An isoleucine on a surface loop of the target, a carboxypeptidase-like regulatory domain-containing protein from Bacteroides, offered a 94-residue minibinder both a hydrophobic side chain to cover and a backbone to hydrogen-bond. All structures and binding effects described here were computed and would need confirming by experiment.

Target sequence: MSTLAQAQSITVKGNVVDSNGEPLIGVTITEHNTTNGAITDINGNFSITCAKGATLKFSYIGYKDVIKTATGTNLKVVLTEDSQALDEVVVVGYGTQKK

Starting binder: SSEEDRAEFLALMDEFFNNPDDQAEILKELVKLLKRLMEKKDDPRVKRLGRQLDRLYARLQKYFKRPDPNTEEIAKQVMPVISLIWQFLEELDD

Backbone model:
């Protein structure tokens, strides 16, 4: 009942748009600490089956990452441009990639 | 021809993954190919995808100019977009 019960699955569907409401093709959705992921289609729609309560990261080049928790079955995500500073800062763990 | 365009696309995709030092030039050729194919379509979805491809390409050019670009992350994020657009354009031809 322990670990397996906490790994209940949910299918999260949704739509990813920019700040103008335009659908974003090819946005990467990843489930934290796993190799599980999905990609938005030409209409910005995605579907990912993941652990209930999992942390989902929405990534797109030139946009700020968005974090969502997998608690619902329909999700609207808005991505905001990140002023071309995507990999200038040391945000990966405790070390630096850009030294 | 359609077959020639498909062969060119597949060769460019293979070259992109196998030649990280040439990715900026190879991506330029991929974008040129997609834009040529898009010009033949009278579909609002194609026009929207063309704008998104232009914005993506402009951002990628800035990353390729950096002294140490993260080529794995760039490929991970850009190539799904290229592939999805290609697949959509092929479906419109069918």
């Amino acid at each position: 009942m322990s670990t397996l019960a906490q790994a209940q699955s949910i299918t999260v569907k949704g739509n990813v748009v920019d700040s103008n409401g335009e659908p974003l093709i090819g946005v990467t959705i990843t489930e934290h600490n796993t190799t599980n992921g999905a990609i938005t289609d030409i209409n910005g729609n995605f579907s990912i089956t993941c652990a209930k309560g999992a942390t989902l990261k929405f990534s797109y080049i030139g946009y700020k990452d968005v974090i969502k928790t997998a608690t619902g079955t329909n999700l609207k995500v808005v991505l905001t441009e990140d002023s071309q500073a995507l990999d200038e800062v040391v945000v990966v763990g405790y070390g630096t990639q850009k030294k | 021809s359609s077959e020639e365009d498909r062969a060119e696309f597949l060769a460019l995709m293979d070259e992109f993954f196998n030649n990280p030092d040439d990715q900026a030039e190879i991506l330029k050729e991929l974008v040129k190919l997609l834009k040529r194919l898009m010009e033949k379509k009278d579909d609002p979805r194609v026009k929207r995808l063309g704008r998104q491809l232009d914005r993506l390409y402009a951002r990628l050019q800035k990353y390729f100019k950096r002294p140490d670009p993260n080529t794995e992350e760039i490929a991970k994020q850009v190539m799904p977009v290229i592939s999805l657009i290609w697949q959509f354009l092929e479906e419109l031809d069918d």

That isoleucine, target I61, met L60 and Y63 of the binder's third helix and Q77 of its fourth. The same helices covered target I25, I39 and I42, while binder arginines paired with target E22 and E81. Below, residues belong to the binder unless marked as the target's, and the template is the best design so far, initially the starting binder.

The first variant was E73->K + Q77->D + W86->L. Of these fourth-helix residues, only Q77 had steady contacts, lying against target Y60 and I61 and bonding to the latter's backbone. The variant was dropped, with weaker predicted binding. D77 still touched target I61 but lost the hydrogen bond, plausibly because aspartate is shorter and its side chain lacks a donor.

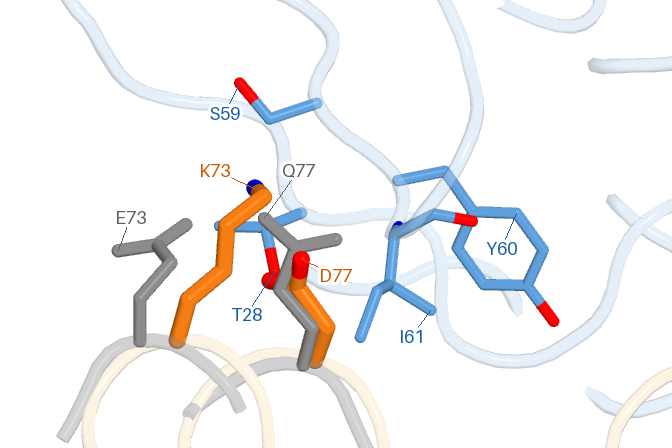
Q77->D and E73->K near target T28, S59, Y60 and I61, with old side chains gray, new ones orange and target residues blue. In every panel, a dashed line is a polar contact in that particular model; the text counts only contacts that most of the models share.

Q77->D + V81->F paired the same aspartate with a change to the valine resting on target I25 and G26. For predicted binding, this was harmful. F81 reached target I25 and Y60, but D77 only grazed target T28, so the ring apparently could not make up for the glutamine's contacts.

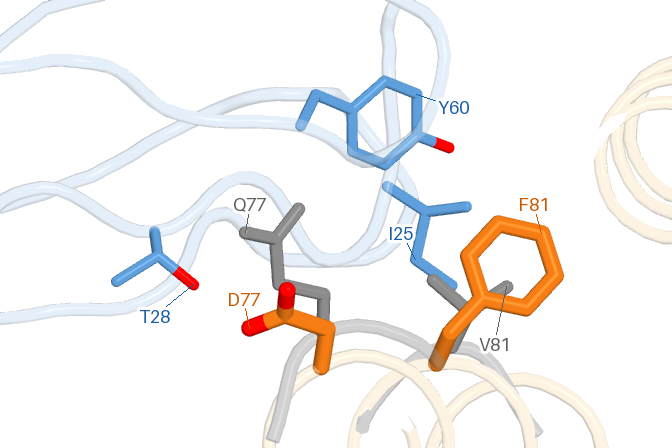
V81->F and Q77->D near target I25, T28 and Y60, with the old binder laid onto the new pose.

R59->Y + I85->W replaced a third-helix arginine that lay against target G62 and Y63 and paired with target E81, along with an isoleucine that brushed target I25. Checked in silico, it looked like a downgrade. Y59 touched target I61, G62, A85 and L86, and W85 covered target I25. The added packing may not have repaid the lost salt bridges at positions 55 and 59 and the backbone bond from Q77.

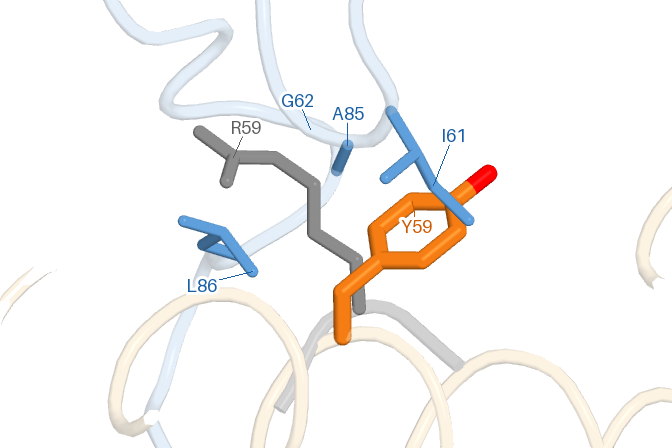
R59->Y near target I61, G62, A85 and L86, with the old binder laid onto the new pose.

R48->N + L49->Y altered neighbors on the third helix. R48 had hydrogen-bonded to target N43 and the backbone of target I42, while L49 lay on target I25 and I42. This variant was discarded, predicted to bind far worse. N48 scarcely reached target N43, and although Y49 bonded to it, the binder shifted and Q52 lost both its backbone bonds. Shortening one side chain while enlarging the next probably unseated the helix.

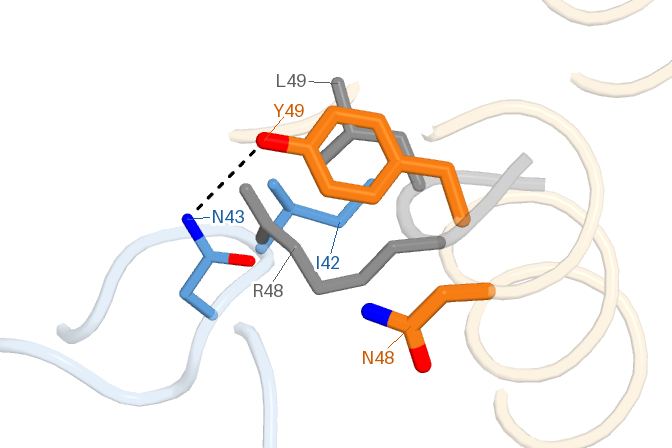
L49->Y and R48->N near target I42 and N43, with the old binder laid onto the new pose.

P80->V + V81->F + F88->Y changed the fourth-helix residues over target I39, I25 and I42, respectively. The computed effect on binding was unfavorable. Each kept that partner, but position 81 lost target G26, Q52 lost a backbone bond and R59 its salt bridge. A ring at 81 may have been too bulky to sit where valine had.

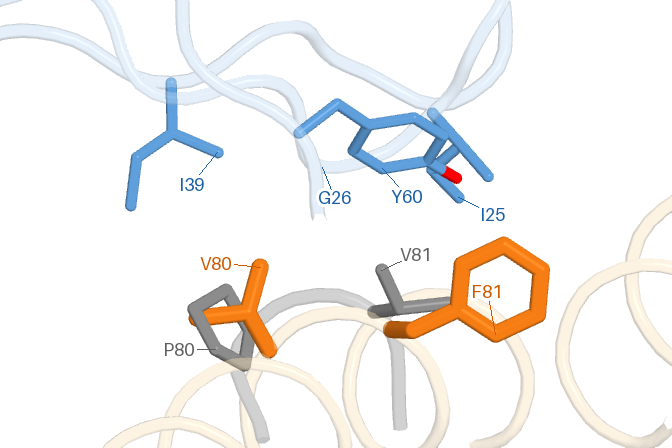
V81->F and P80->V near target I25, G26, I39 and Y60.

R66->M + L84->I + F88->V involved a loop arginine that skimmed target L86 and E88, and the residues covering target I25 and I42. In silico, it appeared a step down. M66 had no steady partner, while I84 and V88 kept theirs and I84 added target I39. These contacts did not explain the decline.

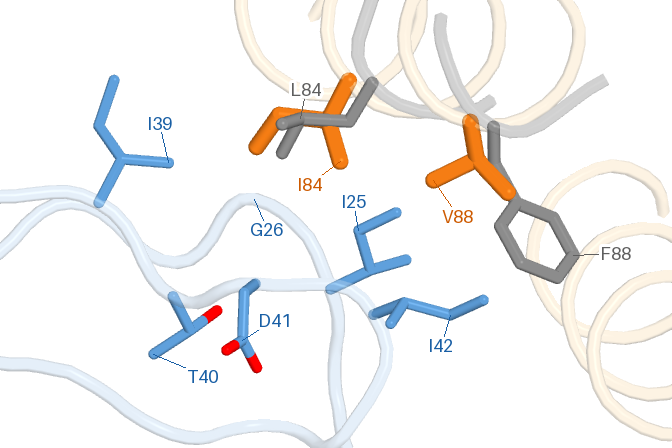
L84->I and F88->V near target I25, I39 and I42.

L49->M + I85->F replaced the leucine on target I25 and I42 and the isoleucine at the edge of target I25. The variant was dropped for poorer predicted binding. F85 settled on target I25, but V81 and L84 lost it and M49 made no steady contact. One new contact seemed to have come at the cost of several.

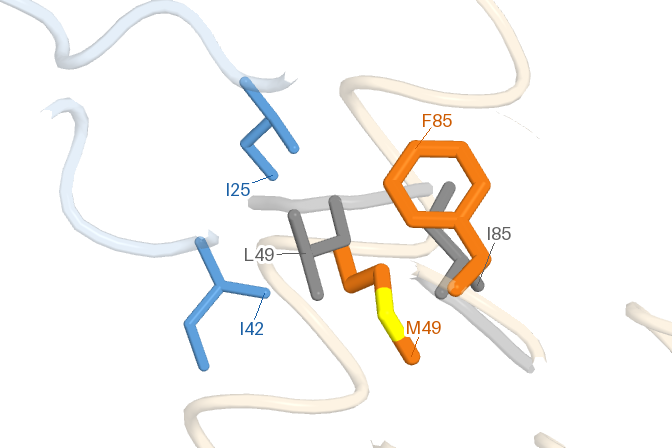
L49->M and I85->F near target I25 and I42.

L49->V + R59->H + P80->F changed that same leucine, the arginine paired with target E81 and the proline on target I39. For predicted binding, the combination was beneficial, and it became the template. V49 kept both isoleucine partners, H59 hydrogen-bonded to target E81, and F80 covered target I39. Q77 gained bonds to the backbone of target G26 and S59, suggesting a closer fit, though no single edit could be credited.

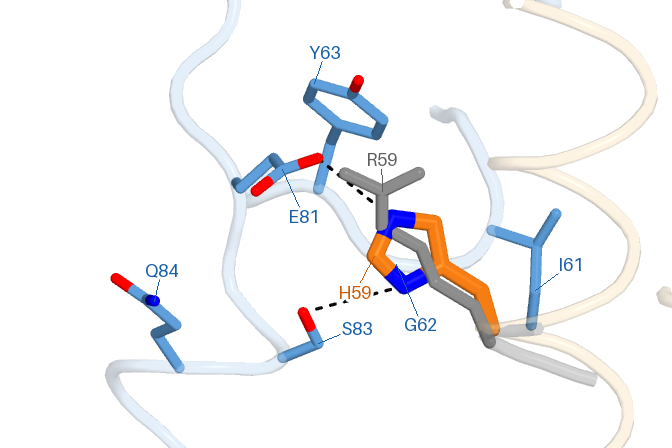
R59->H near target I61, G62, Y63 and E81.

H59->Y + F80->Y + I85->F altered the new partners of target E81 and I39, plus an isoleucine now grazing target I42. Checked computationally, it looked like a severe downgrade. Y80 stayed on target I39 and F85 reached target I25, but Y59 made no bond to target E81 and Q77 lost its two new bonds. Those polar losses probably outweighed the extra packing.

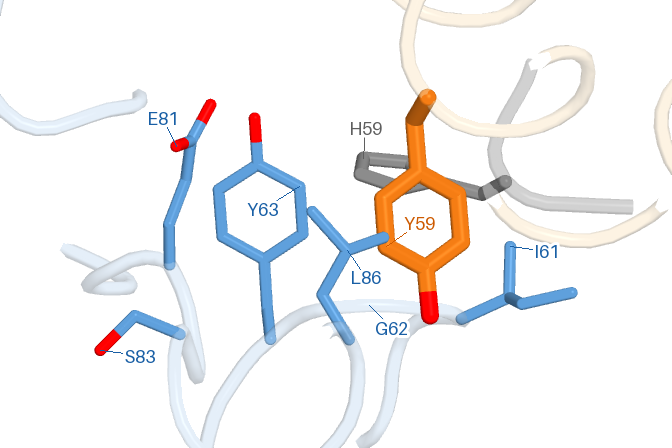
H59->Y near target I61, G62, Y63 and E81.

E73->K + V78->A changed two fourth-helix residues without steady target contacts. This variant was a keeper, predicted to bind better, and became the template. A78 lightly touched target I61 and Q52 gained a hydrogen bond to target E22, while K73 sat near the like charge of target K57. The smaller alanine might have eased the fit, but the contacts offered no clear explanation.

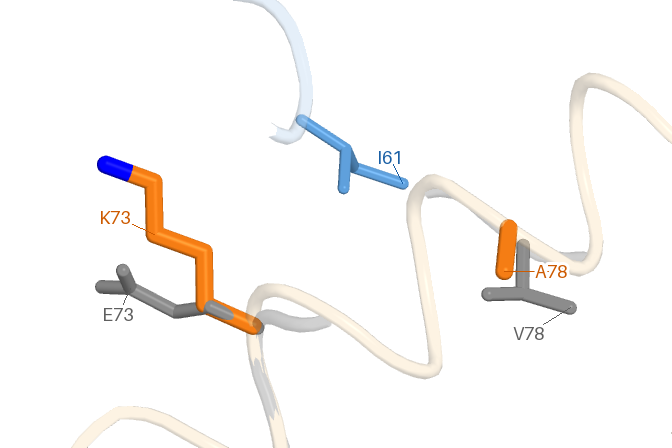
E73->K and V78->A near target I61, with the old binder laid onto the new pose.

Q77->D + F80->V + L84->A shortened three side chains. Q77 by now bonded to target T28 and the backbone of target G26, S59 and I61, while F80 and L84 covered target I39 and I25. For modelled binding, the edits were very harmful. D77 made none of those bonds, and the binder shifted, although V80 and A84 kept their partners. Losing hydrogen bonds and hydrophobic bulk together likely loosened the helix's hold.

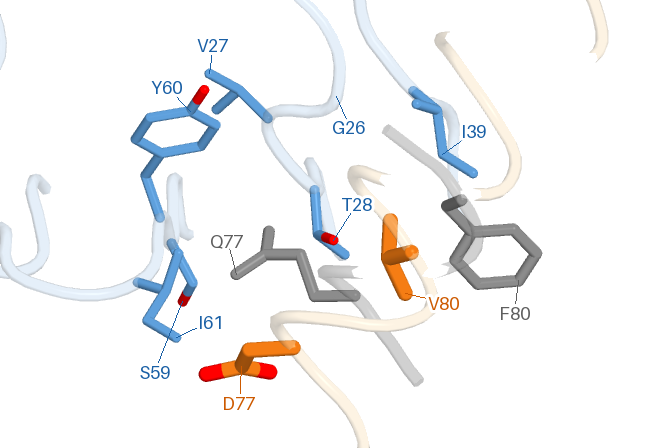
Q77->D and F80->V near target G26, T28, I39, S59 and I61.

D68->I + Q77->D changed that same glutamine alongside a loop residue with no steady contact. In silico, it looked like a downgrade. I68 stayed clear of the target, and D77 merely brushed target T28. This came close to isolating the edit at 77, and suggested that glutamine's reach and amide mattered.

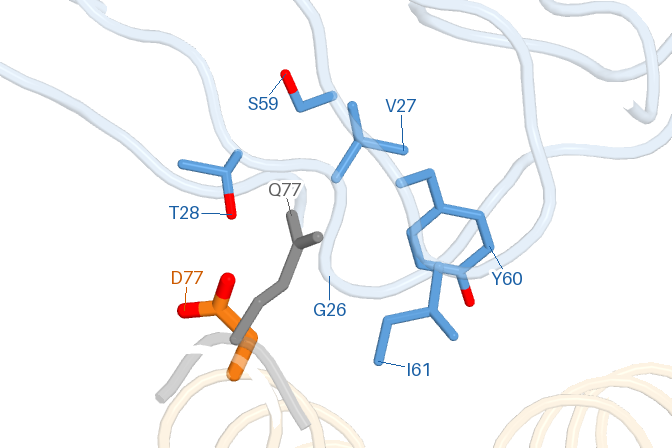
Q77->D near target G26, T28, S59, Y60 and I61.

F80->V + V81->F swapped the ring on target I39 with the valine on target I25 and G26. The variant was set aside, expected to bind worse. Both isoleucines remained in contact, but position 81 lost target G26 and Q77 lost two backbone bonds. A phenyl ring seemed easier to accommodate at 80 than at 81.

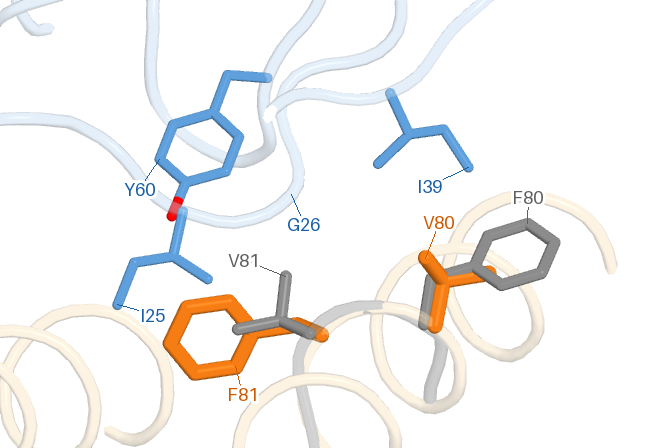
V81->F and F80->V near target I25, G26, I39 and Y60.

M38->I + E72->A changed residues on the second and fourth helices, neither in steady contact with the target. For predicted binding, the pair was detrimental. The new residues made no steady contact either, yet Q52 changed partners, L60 left target I61 and Q77 lost its bond to target G26. Any effect was presumably indirect.

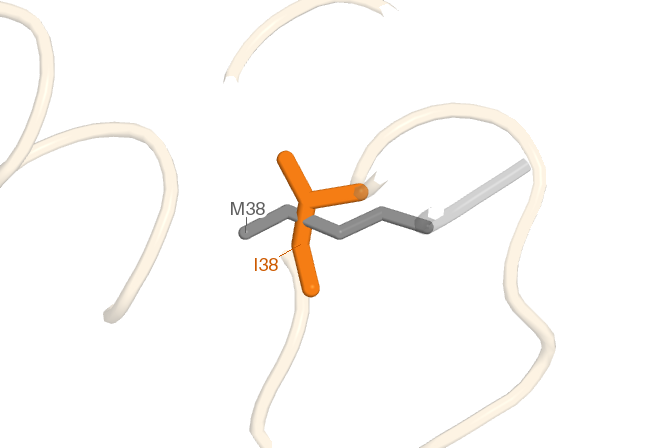
M38->I, with no target residue close enough to be drawn.

E3->A + D68->I + F88->Y replaced two acids outside the interface and the phenylalanine on target I42. By computation, it appeared a weaker binder. Y88 kept that contact, A3 and I68 made none, and Q52 traded its bond to target E22 for one to the backbone of target P23. The cause remained unclear.

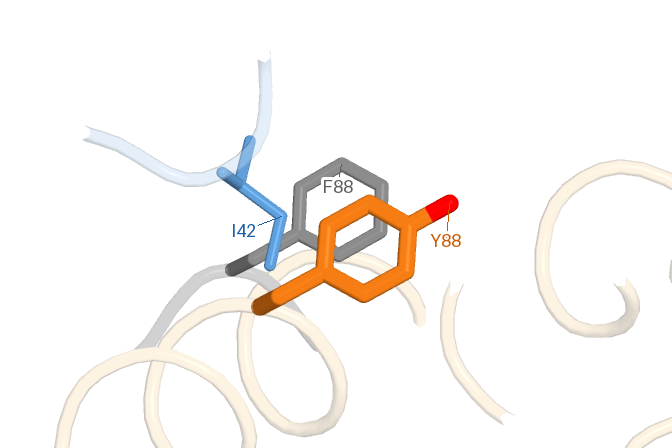
F88->Y beside target I42.

H59->Y + Y63->K + P67->I changed the histidine bonded to target E81, the tyrosine on target I61 and a loop proline with no steady partner. The variant was dropped, with far worse predicted binding. It could not be placed reliably on the target, so its contacts were unknown, though removing two interface residues from one helix was a plausible cause.

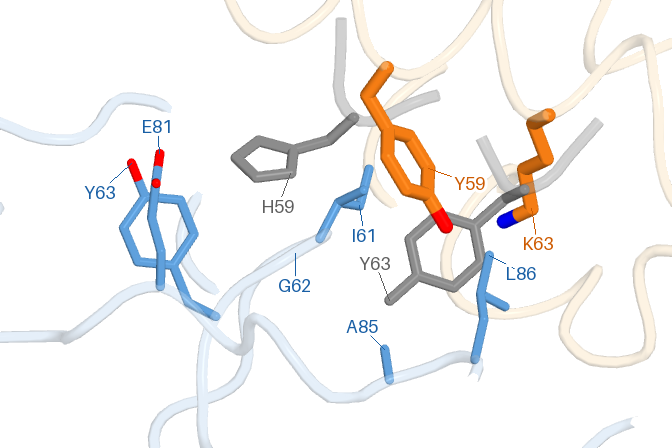
H59->Y and Y63->K near target I61, G62, Y63 and E81, with the variant laid onto the template's pose.

The best design carried L49->V + R59->H + E73->K + V78->A + P80->F. It had a confidently modelled interface and was predicted to bind far better than the starting binder.

Final binder: SSEEDRAEFLALMDEFFNNPDDQAEILKELVKLLKRLMEKKDDPRVKRVGRQLDRLYAHLQKYFKRPDPNTEKIAKQAMFVISLIWQFLEELDD

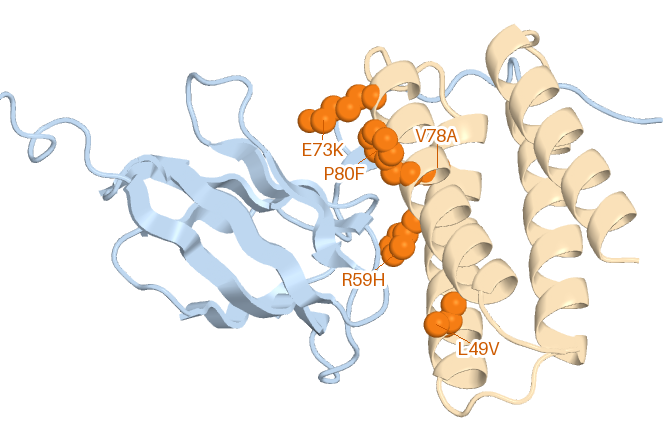
The whole final complex, with the target pale blue, the binder pale orange and side chains that differ from the start as orange spheres.

The predictions favored hydrophobic cover fitted to the target's four isoleucines: L56, L60, Y63 and I74 around target I61; V49, V81 and L84 on target I25; F80 on target I39; and V49 and F88 on target I42. Amid this packing, they favored glutamine at 77, whose amide bonded to the target backbone. Polar partners completed the site, with R48 at target I42 and N43, R51 and Q52 at target E22, R55 at target D18, and H59 at target E81.

Because edits always came in groups, the cautions were strongest where they recurred. The predictions went against every variant with aspartate at 77, tyrosine at 59, phenylalanine at 81 or an aromatic ring at 85, and generally against extra bulk that came at the expense of existing hydrogen bonds.